The starting design is a 120-residue nanobody modelled against a HutD-family protein. Its CDR3 loop pairs with a target strand, backbone to backbone, while CDR1 and CDR2 meet the same strand farther along and part of the framework rests against neighbouring loops. All structures and outcomes here are computed, and none has been checked by experiment.

Target sequence: MSEAQATFAPESILELSKSAKKQWELGQVRLIAAGTLSDAGTLQRSSEAEATWQVSIRSIEKEASFTAALPAQVITLIAGDFVQLDVEGEPHGLEPLRPLKFTSSAPVEASQPTEELLTVYVATDPQKVRPTVRVVELSKKREQYLFDGQLGILIQGSAVLLLGDQQQSVNLRDTVAGSDAQEPRISGRGVMAVVSFDLP

Starting nanobody: QVQLVESGGGLVQPGGSLRLSCAASGFSFSYSYMTWVRQAPGKGPEWIAVILGDGVDYRTDSTKGRFTISRDNAKNTLYLQMTSLKPEDTALYYCAKLSNDSSSSGQDYRGPGTQVTVSS

The predicted pose of the binder on its target:
């Protein structure tokens, strides 16, 4: 019972609409998931306070600074055109579908935001978890597999989750957890952000 | 070795049109995500559009409706169709291979660019 509730099953799609909308320094945030990474590379659920990784959808609506949720960060613009992020005095342009990775506990300053910006925000404790984000185009011919330690977030278009002989619709901004054992596959026309968590 | 070579720039009157081309070689073009970027004198680079392998695109609001990104995977060529050109579009335009993976070195391969000048 606790082990089944402690992990992320591929068929239990993480629906963004069921995540409470909260405020952060730059706008609004919806948490997709938070947890820890076992020695076997399996994602385990936890409270945000105990989490060594978290993933959220965050809007950027104004110029301000934000503090890191955890020091190792990957932020990817998934809607809108541009914002500048200054990390420890170094400017970085945040552009569509290009993940920006950095490690810092210092406040990050956002400037020059365009309208209607949404990001996938990934943060980890770098001593426990190494994050990677890969933006991939979905295909009906070449299915995208999701493995242990991975979360696939549908950021554009439409997709279905194939699990054995079953299929299940994946809605925009919903997330599918990977599994080496169940071999979930994503088929569709669109774009998915594949978040990978690995031991350092 | 990755090579990107732009062409099709030149001098055009306001309201005119140009089609830019980017010839690619040395990598698997059809599986790569491609982008157009411009840089006006004295300004930083401004991305314009990105196109994924099967032709899904994403464009900035400032050029939406005037510029169209496309690709021909059989010819390993990326295009930017520009219409209703304004003097503000004057810039060096270059194509680039998008870095879509946060674990890579982040090295973007780009061409030398083609100059577009919009003037009376």
């Amino acid at each position: 019972m606790s082990e089944a509730q402690a992990t992320f099953a591929p068929e239990s799609i993480l629906e963004l609409s069921k995540s409470a909308k909260k405020q952060w320094e730059l706008g609004q945030v919806r948490l997709i998931a938070a947890g820890t990474l076992s020695d076997a590379g399996t994602l385990q659920r936890s409270s945000e306070a105990e989490a060594t990784w978290q993933v959220s959808i965050r809007s950027i609506e104004k110029e301000a600074s934000f503090t890191a949720a955890l020091p190792a960060q990957v932020i990817t613009l998934i809607a809108g055109d541009f914002v500048q992020l200054d990390v420890e005095g170094e400017p970085h342009g945040l552009e569509p579908l290009r993940p920006l990775k950095f490690t810092s506990s210092a406040p990050v300053e956002a400037s020059q935001p365009t309208e209607e910006l949404l990001t996938v925000y990934v943060a980890t404790d770098p001593q426990k978890v190494r994050p990677t984000v890969r933006v991939v185009e979905l295909s009906k011919k070449r299915e995208q597999y999701l493995f242990d330690g991975q979360l696939g977030i549908l950021i554009q278009g439409s997709a279905v989750l194939l699990l054995g002989d079953q299929q299940q619709s994946v809605n925009l901004r919903d997330t599918v957890a990977g599994s080496d054992a169940q071999e979930p596959r994503i088929s569709g026309r669109g774009v998915m952000a594949v978040v990978s968590f690995d031991l350092p | 070795q990755v090579q990107l070579v732009e062409s099709g720039g030149g001098l055009v009157q306001p309201g005119g049109s140009l089609r830019l081309s980017c010839a690619a070689s040395g990598f698997s073009f059809s599986y790569s995500y491609m982008t157009w970027v411009r840089q006006a004198p004295g300004k930083g680079p401004e991305w314009i559009a990105v196109i994924l392998g099967d032709g899904v695109d994403y464009r900035t609001d400032s050029t939406k409706g005037r510029f169209t990104i496309s690709r021909d995977n059989a010819k390993n060529t990326l295009y930017l169709q520009m219409t209703s050109l304004k003097p503000e579009d004057t810039a060096l335009y270059y194509c680039a291979k998008l870095s879509n993976d946060s674990s890579s070195s982040g090295q973007d391969y780009r061409g030398p660019g083609t100059q577009v000048t919009v003037s009376s």

Residues are numbered sequentially along each chain, not by an antibody scheme. Each variant is made from, and compared with, the working design, meaning the best one so far.

Is it true that p.Tyr31Met would leave binding to the target unaffected?

Prediction: Yes, essentially unaffected. Neither tyrosine nor methionine at this CDR1 position keeps a steady contact with the target, which probably explains the indifference. The mutation is not carried forward.

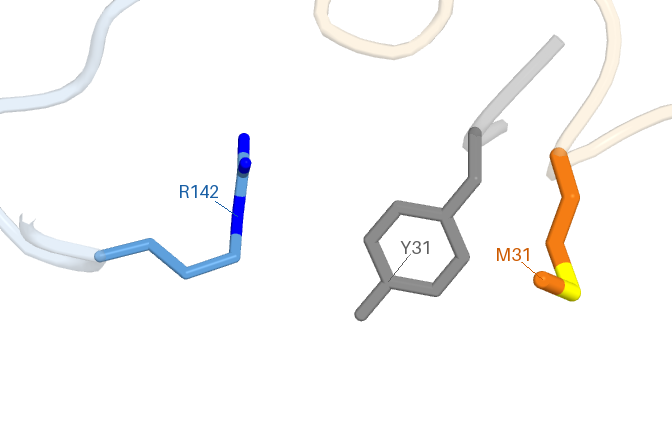
The p.Tyr31Met site is shown with target Arg142, with the old side chain gray, the new one orange and the target blue. Each close-up shows one of several predicted models, with close polar atoms joined by dashes; the text goes by what most predictions agree on, which may be fewer bonds.

Is p.Tyr33Leu an improvement on the working design?

Prediction: No, a large step backward. Tyr33, in CDR1, hydrogen-bonds to the backbone of target Glu137, whereas the leucine variant cannot be placed reliably on the target. Leucine is hydrophobic but has neither the ring nor the hydroxyl, and either loss could matter.

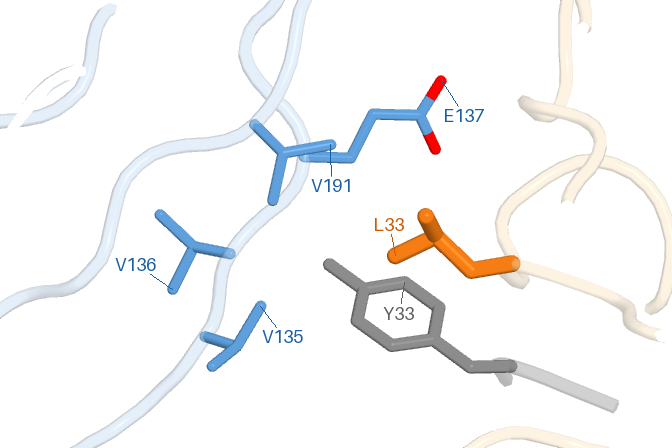
The p.Tyr33Leu site is shown with target Val135, Val136, Glu137 and Val191.

How does p.Ser102Arg bind compared with the working design?

Prediction: It binds far more weakly. Ser102, in CDR3, nestles against target Pro99 and Lys101 and hydrogen-bonds with the backbone of Val133. With arginine, no dependable binding arrangement emerges, plausibly because so long a side chain cannot fit where the two backbones meet. Serine stays.

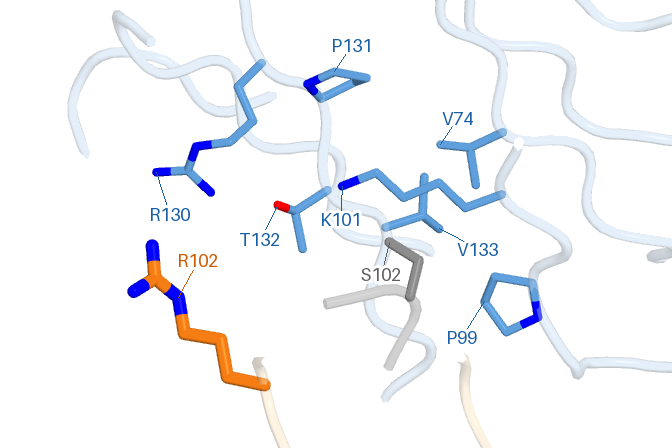
Here p.Ser102Arg is overlaid on the working design's pose, near target Pro99, Lys101 and Val133.

Would p.Tyr33Asp leave binding unchanged?

Prediction: No, binding would drop sharply. Tyrosine's hydrogen bond to target Glu137 gives way to an uncertain complex. Aspartate removes the ring and brings a negative charge toward that glutamate and the valines preceding it, probably an unwelcome setting.

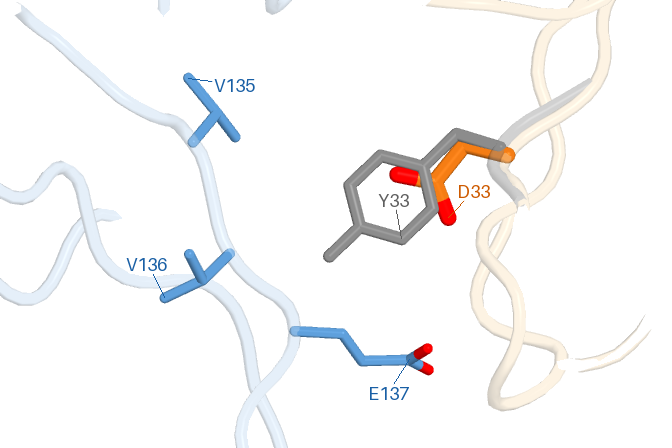
Here p.Tyr33Asp is overlaid on the working design's pose, near target Val135, Val136 and Glu137.

Does p.Tyr33Ala improve on the working design?

Prediction: No, it is much worse. Alanine's methyl group cannot replace the hydrogen bond to target Glu137, and the nanobody's placement becomes doubtful. Since alanine adds neither bulk nor charge, simply losing the tyrosine side chain appears to be enough to do harm.

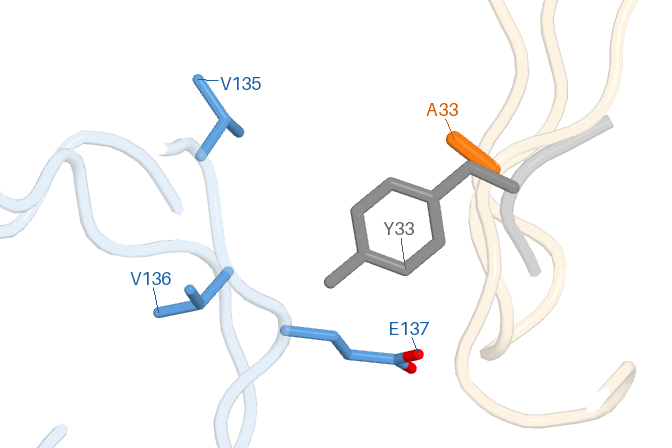
The p.Tyr33Ala site is shown with target Val135, Val136 and Glu137.

How does binding with p.Asp54Tyr compare with that of the working design?

Prediction: It is about the same. Asp54, in CDR2, touches target Glu137 and bonds to it through the binder's backbone, but this puts like charges close together. Tyrosine keeps those contacts, removes the charge, and leans on target Arg142 with an added hydrogen bond. The contacts do not explain why these apparent gains bring no benefit, and the mutation is set aside.

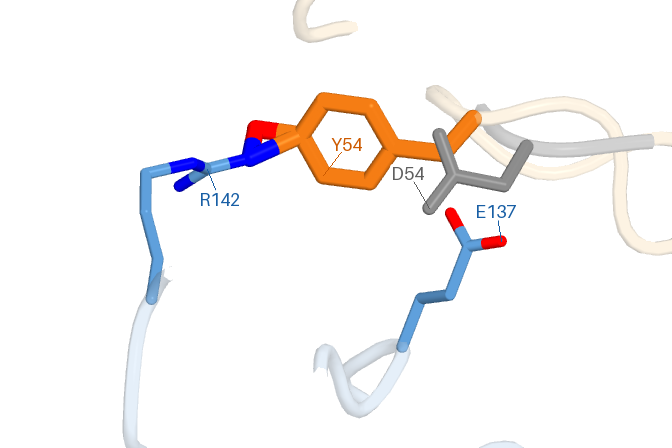
The p.Asp54Tyr site is shown with target Glu137 and Arg142.

Is it true that p.Asp101Tyr would make no difference to binding?

Prediction: No, binding would fall steeply. Asp101, in CDR3, lies against target Arg134 and forms a salt bridge with it. The larger, neutral tyrosine cannot supply that charge pairing, which may be why the variant finds no convincing fit.

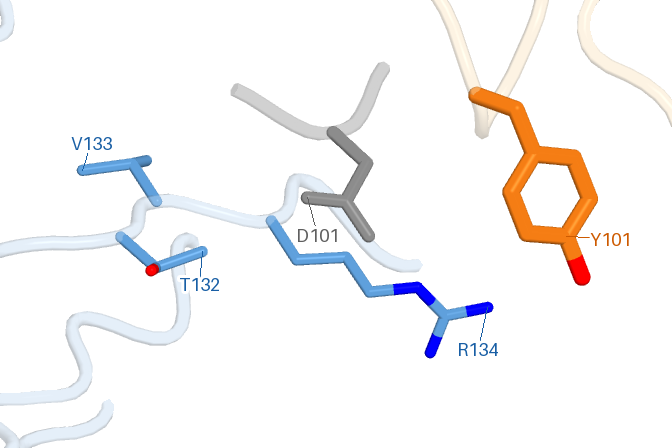
Here p.Asp101Tyr is overlaid on the working design's pose, near target Thr132, Val133 and Arg134.

Is p.Leu52Gln/p.Tyr58Thr an advance on the working design?

Prediction: No, a major setback. In CDR2, Leu52 rests against target Glu137 and Val191, while Tyr58 touches target Pro96 and hydrogen-bonds to the backbone of Gly80. With the first made polar and the second shortened, the complex is no longer well defined. Either mutation or both could be responsible, and neither is kept.

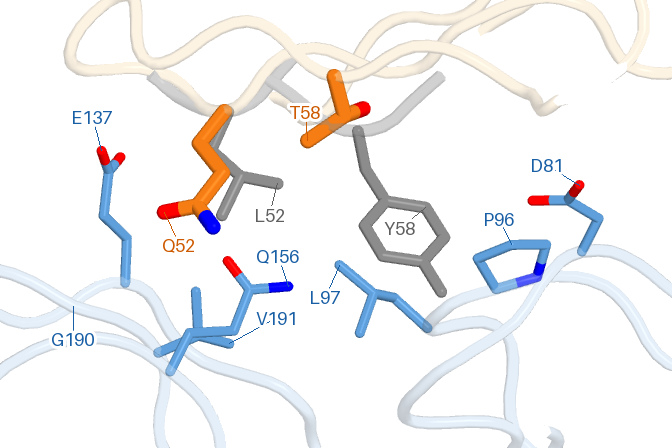
Here p.Leu52Gln/p.Tyr58Thr is overlaid on the working design's pose, near target Pro96, Glu137, Gln156 and Val191.

How well does p.Tyr33Lys bind relative to the working design?

Prediction: It binds much more weakly. Where tyrosine bonds to the backbone of target Glu137, lysine yields no trustworthy contacts. A positive charge might seem suited to a nearby glutamate, but a flexible charged chain is apparently a poor substitute for an aromatic ring here.

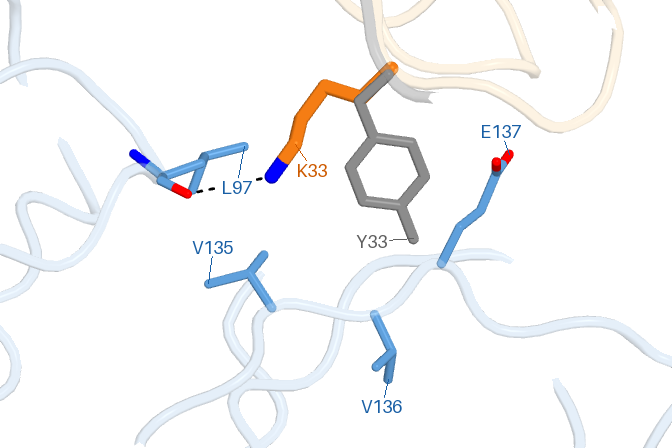
The p.Tyr33Lys site is shown with target Leu97, Val135, Val136 and Glu137.

Would binding be unaffected by p.Asp101Met?

Prediction: No, it would drop greatly. Methionine cannot form aspartate's salt bridge with target Arg134, and the binding orientation is left unresolved. A flexible side chain fares as poorly as the rigid tyrosine, suggesting that the lost charge matters more than the replacement's shape.

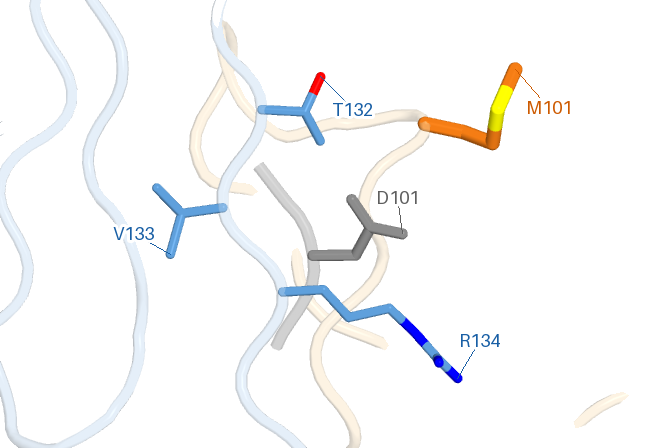
Here p.Asp101Met is overlaid on the working design's pose, near target Thr132, Val133 and Arg134.

Does p.Gly55Phe/p.Asp101Ile do better than the working design?

Prediction: No, far worse. Gly55, in CDR2, only grazes target Glu137, while Asp101 pairs with target Arg134, and the double variant has no credible placement. Losing the aspartate could account for this, given the other mutations there, so the effect of Phe55 remains unknown. The starting nanobody is still the working design.

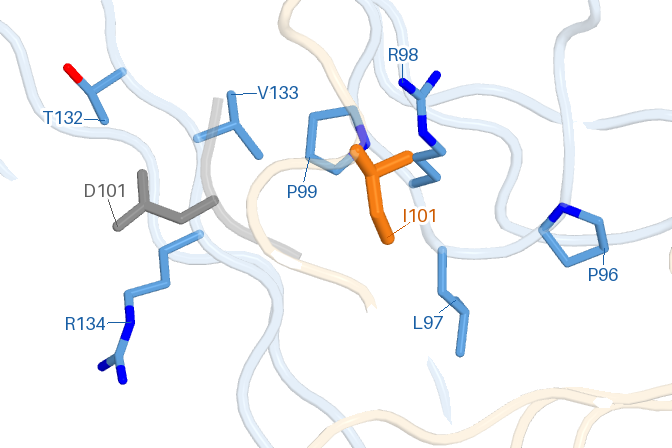
Here p.Asp101Ile is overlaid on the working design's pose, with target Pro96 to Pro99 and Thr132 to Arg134.

How does p.Tyr33Phe/p.Ser99Gln bind compared with the working design?

Prediction: It binds more tightly. Phe33 gives up the hydrogen bond to the target backbone and instead lies against Val135, Val136 and Glu137. In CDR3, Gln99 only brushes target Arg98 and Pro99, as serine does. The contacts point toward position 33, although neither mutation is tested alone to settle the credit. Taken with the leucine, aspartate, alanine and lysine variants, this suggests that the ring matters more than the hydroxyl. Both mutations enter the working design.

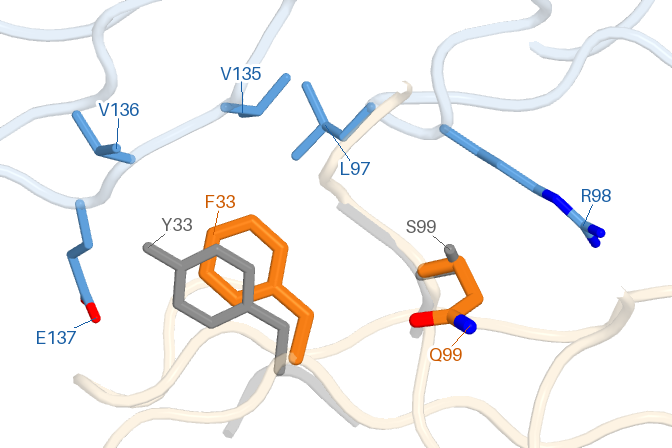
The p.Tyr33Phe/p.Ser99Gln sites are shown with target Leu97, Arg98, Val135, Val136 and Glu137.

Is it true that p.Asp54Ser would leave binding as it is?

Prediction: No, binding would rise. Ser54 keeps the backbone hydrogen bond to target Glu137 and replaces a repelling charge with a hydroxyl that also bonds to that glutamate. Elsewhere, binder Phe33 gains contact with target Leu97. Tyrosine also removes the charge, without benefit in the earlier working design, so serine's small size and direct bond are the likelier advantages. The mutation is carried forward.

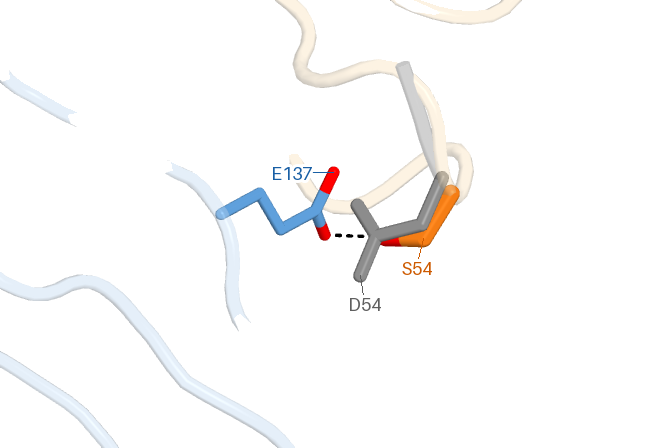
The p.Asp54Ser site is shown with target Glu137.

Is p.Asp108Tyr an improvement on the working design?

Prediction: No, roughly equal. Asp108, in CDR3, forms a salt bridge with target Arg98, whereas tyrosine rests against that arginine. Binder Leu98 also gains contact with target Leu97, and binder Gln99 settles against target Arg98. The added packing may offset the lost charge pair, and the working design keeps its aspartate.

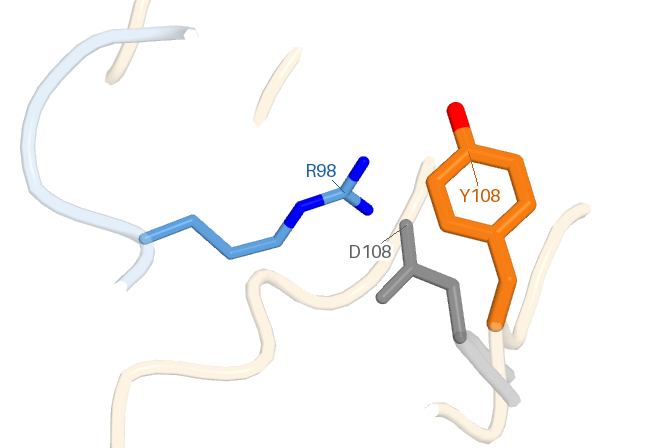
The p.Asp108Tyr site is shown with target Arg98.

How does p.Tyr58Gln bind relative to the working design?

Prediction: It binds more tightly. In the working design, Tyr58 now touches and hydrogen-bonds to target Gln156. Glutamine instead bonds to the backbone of target Gly80 and lies against Pro96, the partners tyrosine has in the starting design. Framework Thr60 gains a hydrogen bond to target Asp81, while binder Phe33 loses contact with target Val136. The slimmer side chain may let this region sit better against the target's loops, and the mutation is kept.

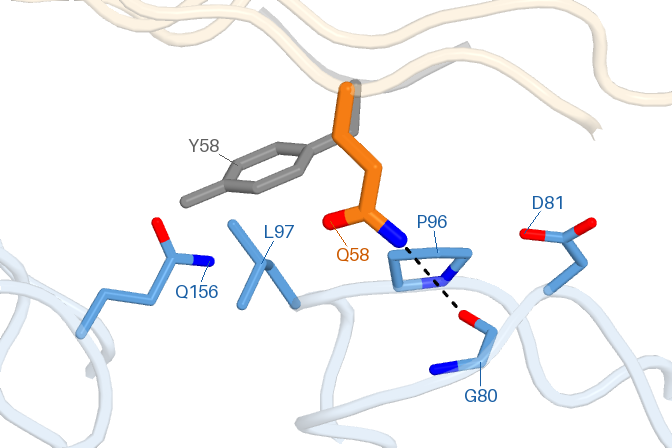
The p.Tyr58Gln site is shown with target Gly80, Asp81, Pro96, Leu97 and Gln156.

The best design overall is p.Tyr33Phe/p.Asp54Ser/p.Tyr58Gln/p.Ser99Gln. It is predicted to bind far better than the starting nanobody, and its interface is modelled with confidence.

Final sequence: QVQLVESGGGLVQPGGSLRLSCAASGFSFSYSFMTWVRQAPGKGPEWIAVILGSGVDQRTDSTKGRFTISRDNAKNTLYLQMTSLKPEDTALYYCAKLQNDSSSSGQDYRGPGTQVTVSS

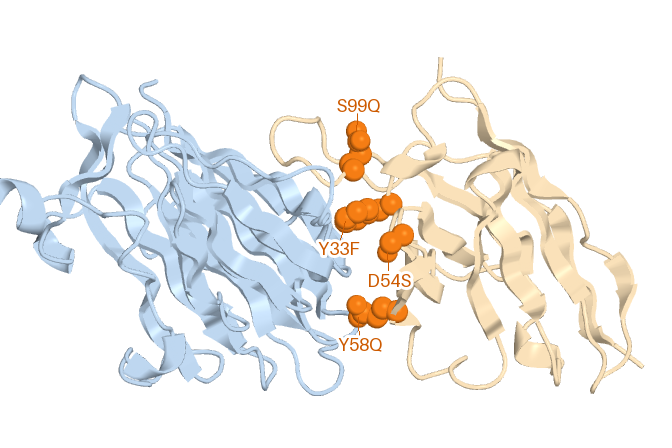
The whole final complex is shown with the target pale blue, the binder pale orange and the side chains that differ from the start as orange spheres.

Against this target, the predictions favor a binder that follows the strand from Val133 to Glu137. In CDR3, Asn100 and Ser102 hydrogen-bond with the backbone of target Val135 and Val133, and position 102 probably needs to stay small. Between them, aspartate is preferred at 101 beside target Arg134, although the final model shows close contact there without a clear salt bridge. Around target Glu137, the favored binder has an aromatic ring at 33 and a small, neutral hydrogen-bond donor at 54, with Leu52 and Gly53 retained.

Against the target loops carrying Gly80, Asp81 and Pro96, the predictions favor glutamine at binder position 58, supported by framework Trp47 and Thr60. Binder positions 31 and 108 each tolerate the one replacement tried. The changes to avoid, by these predictions, are a non-aromatic residue at 33, a hydrophobic or aromatic residue in place of Asp101, arginine at 102, and the combination of Gln52 with Thr58.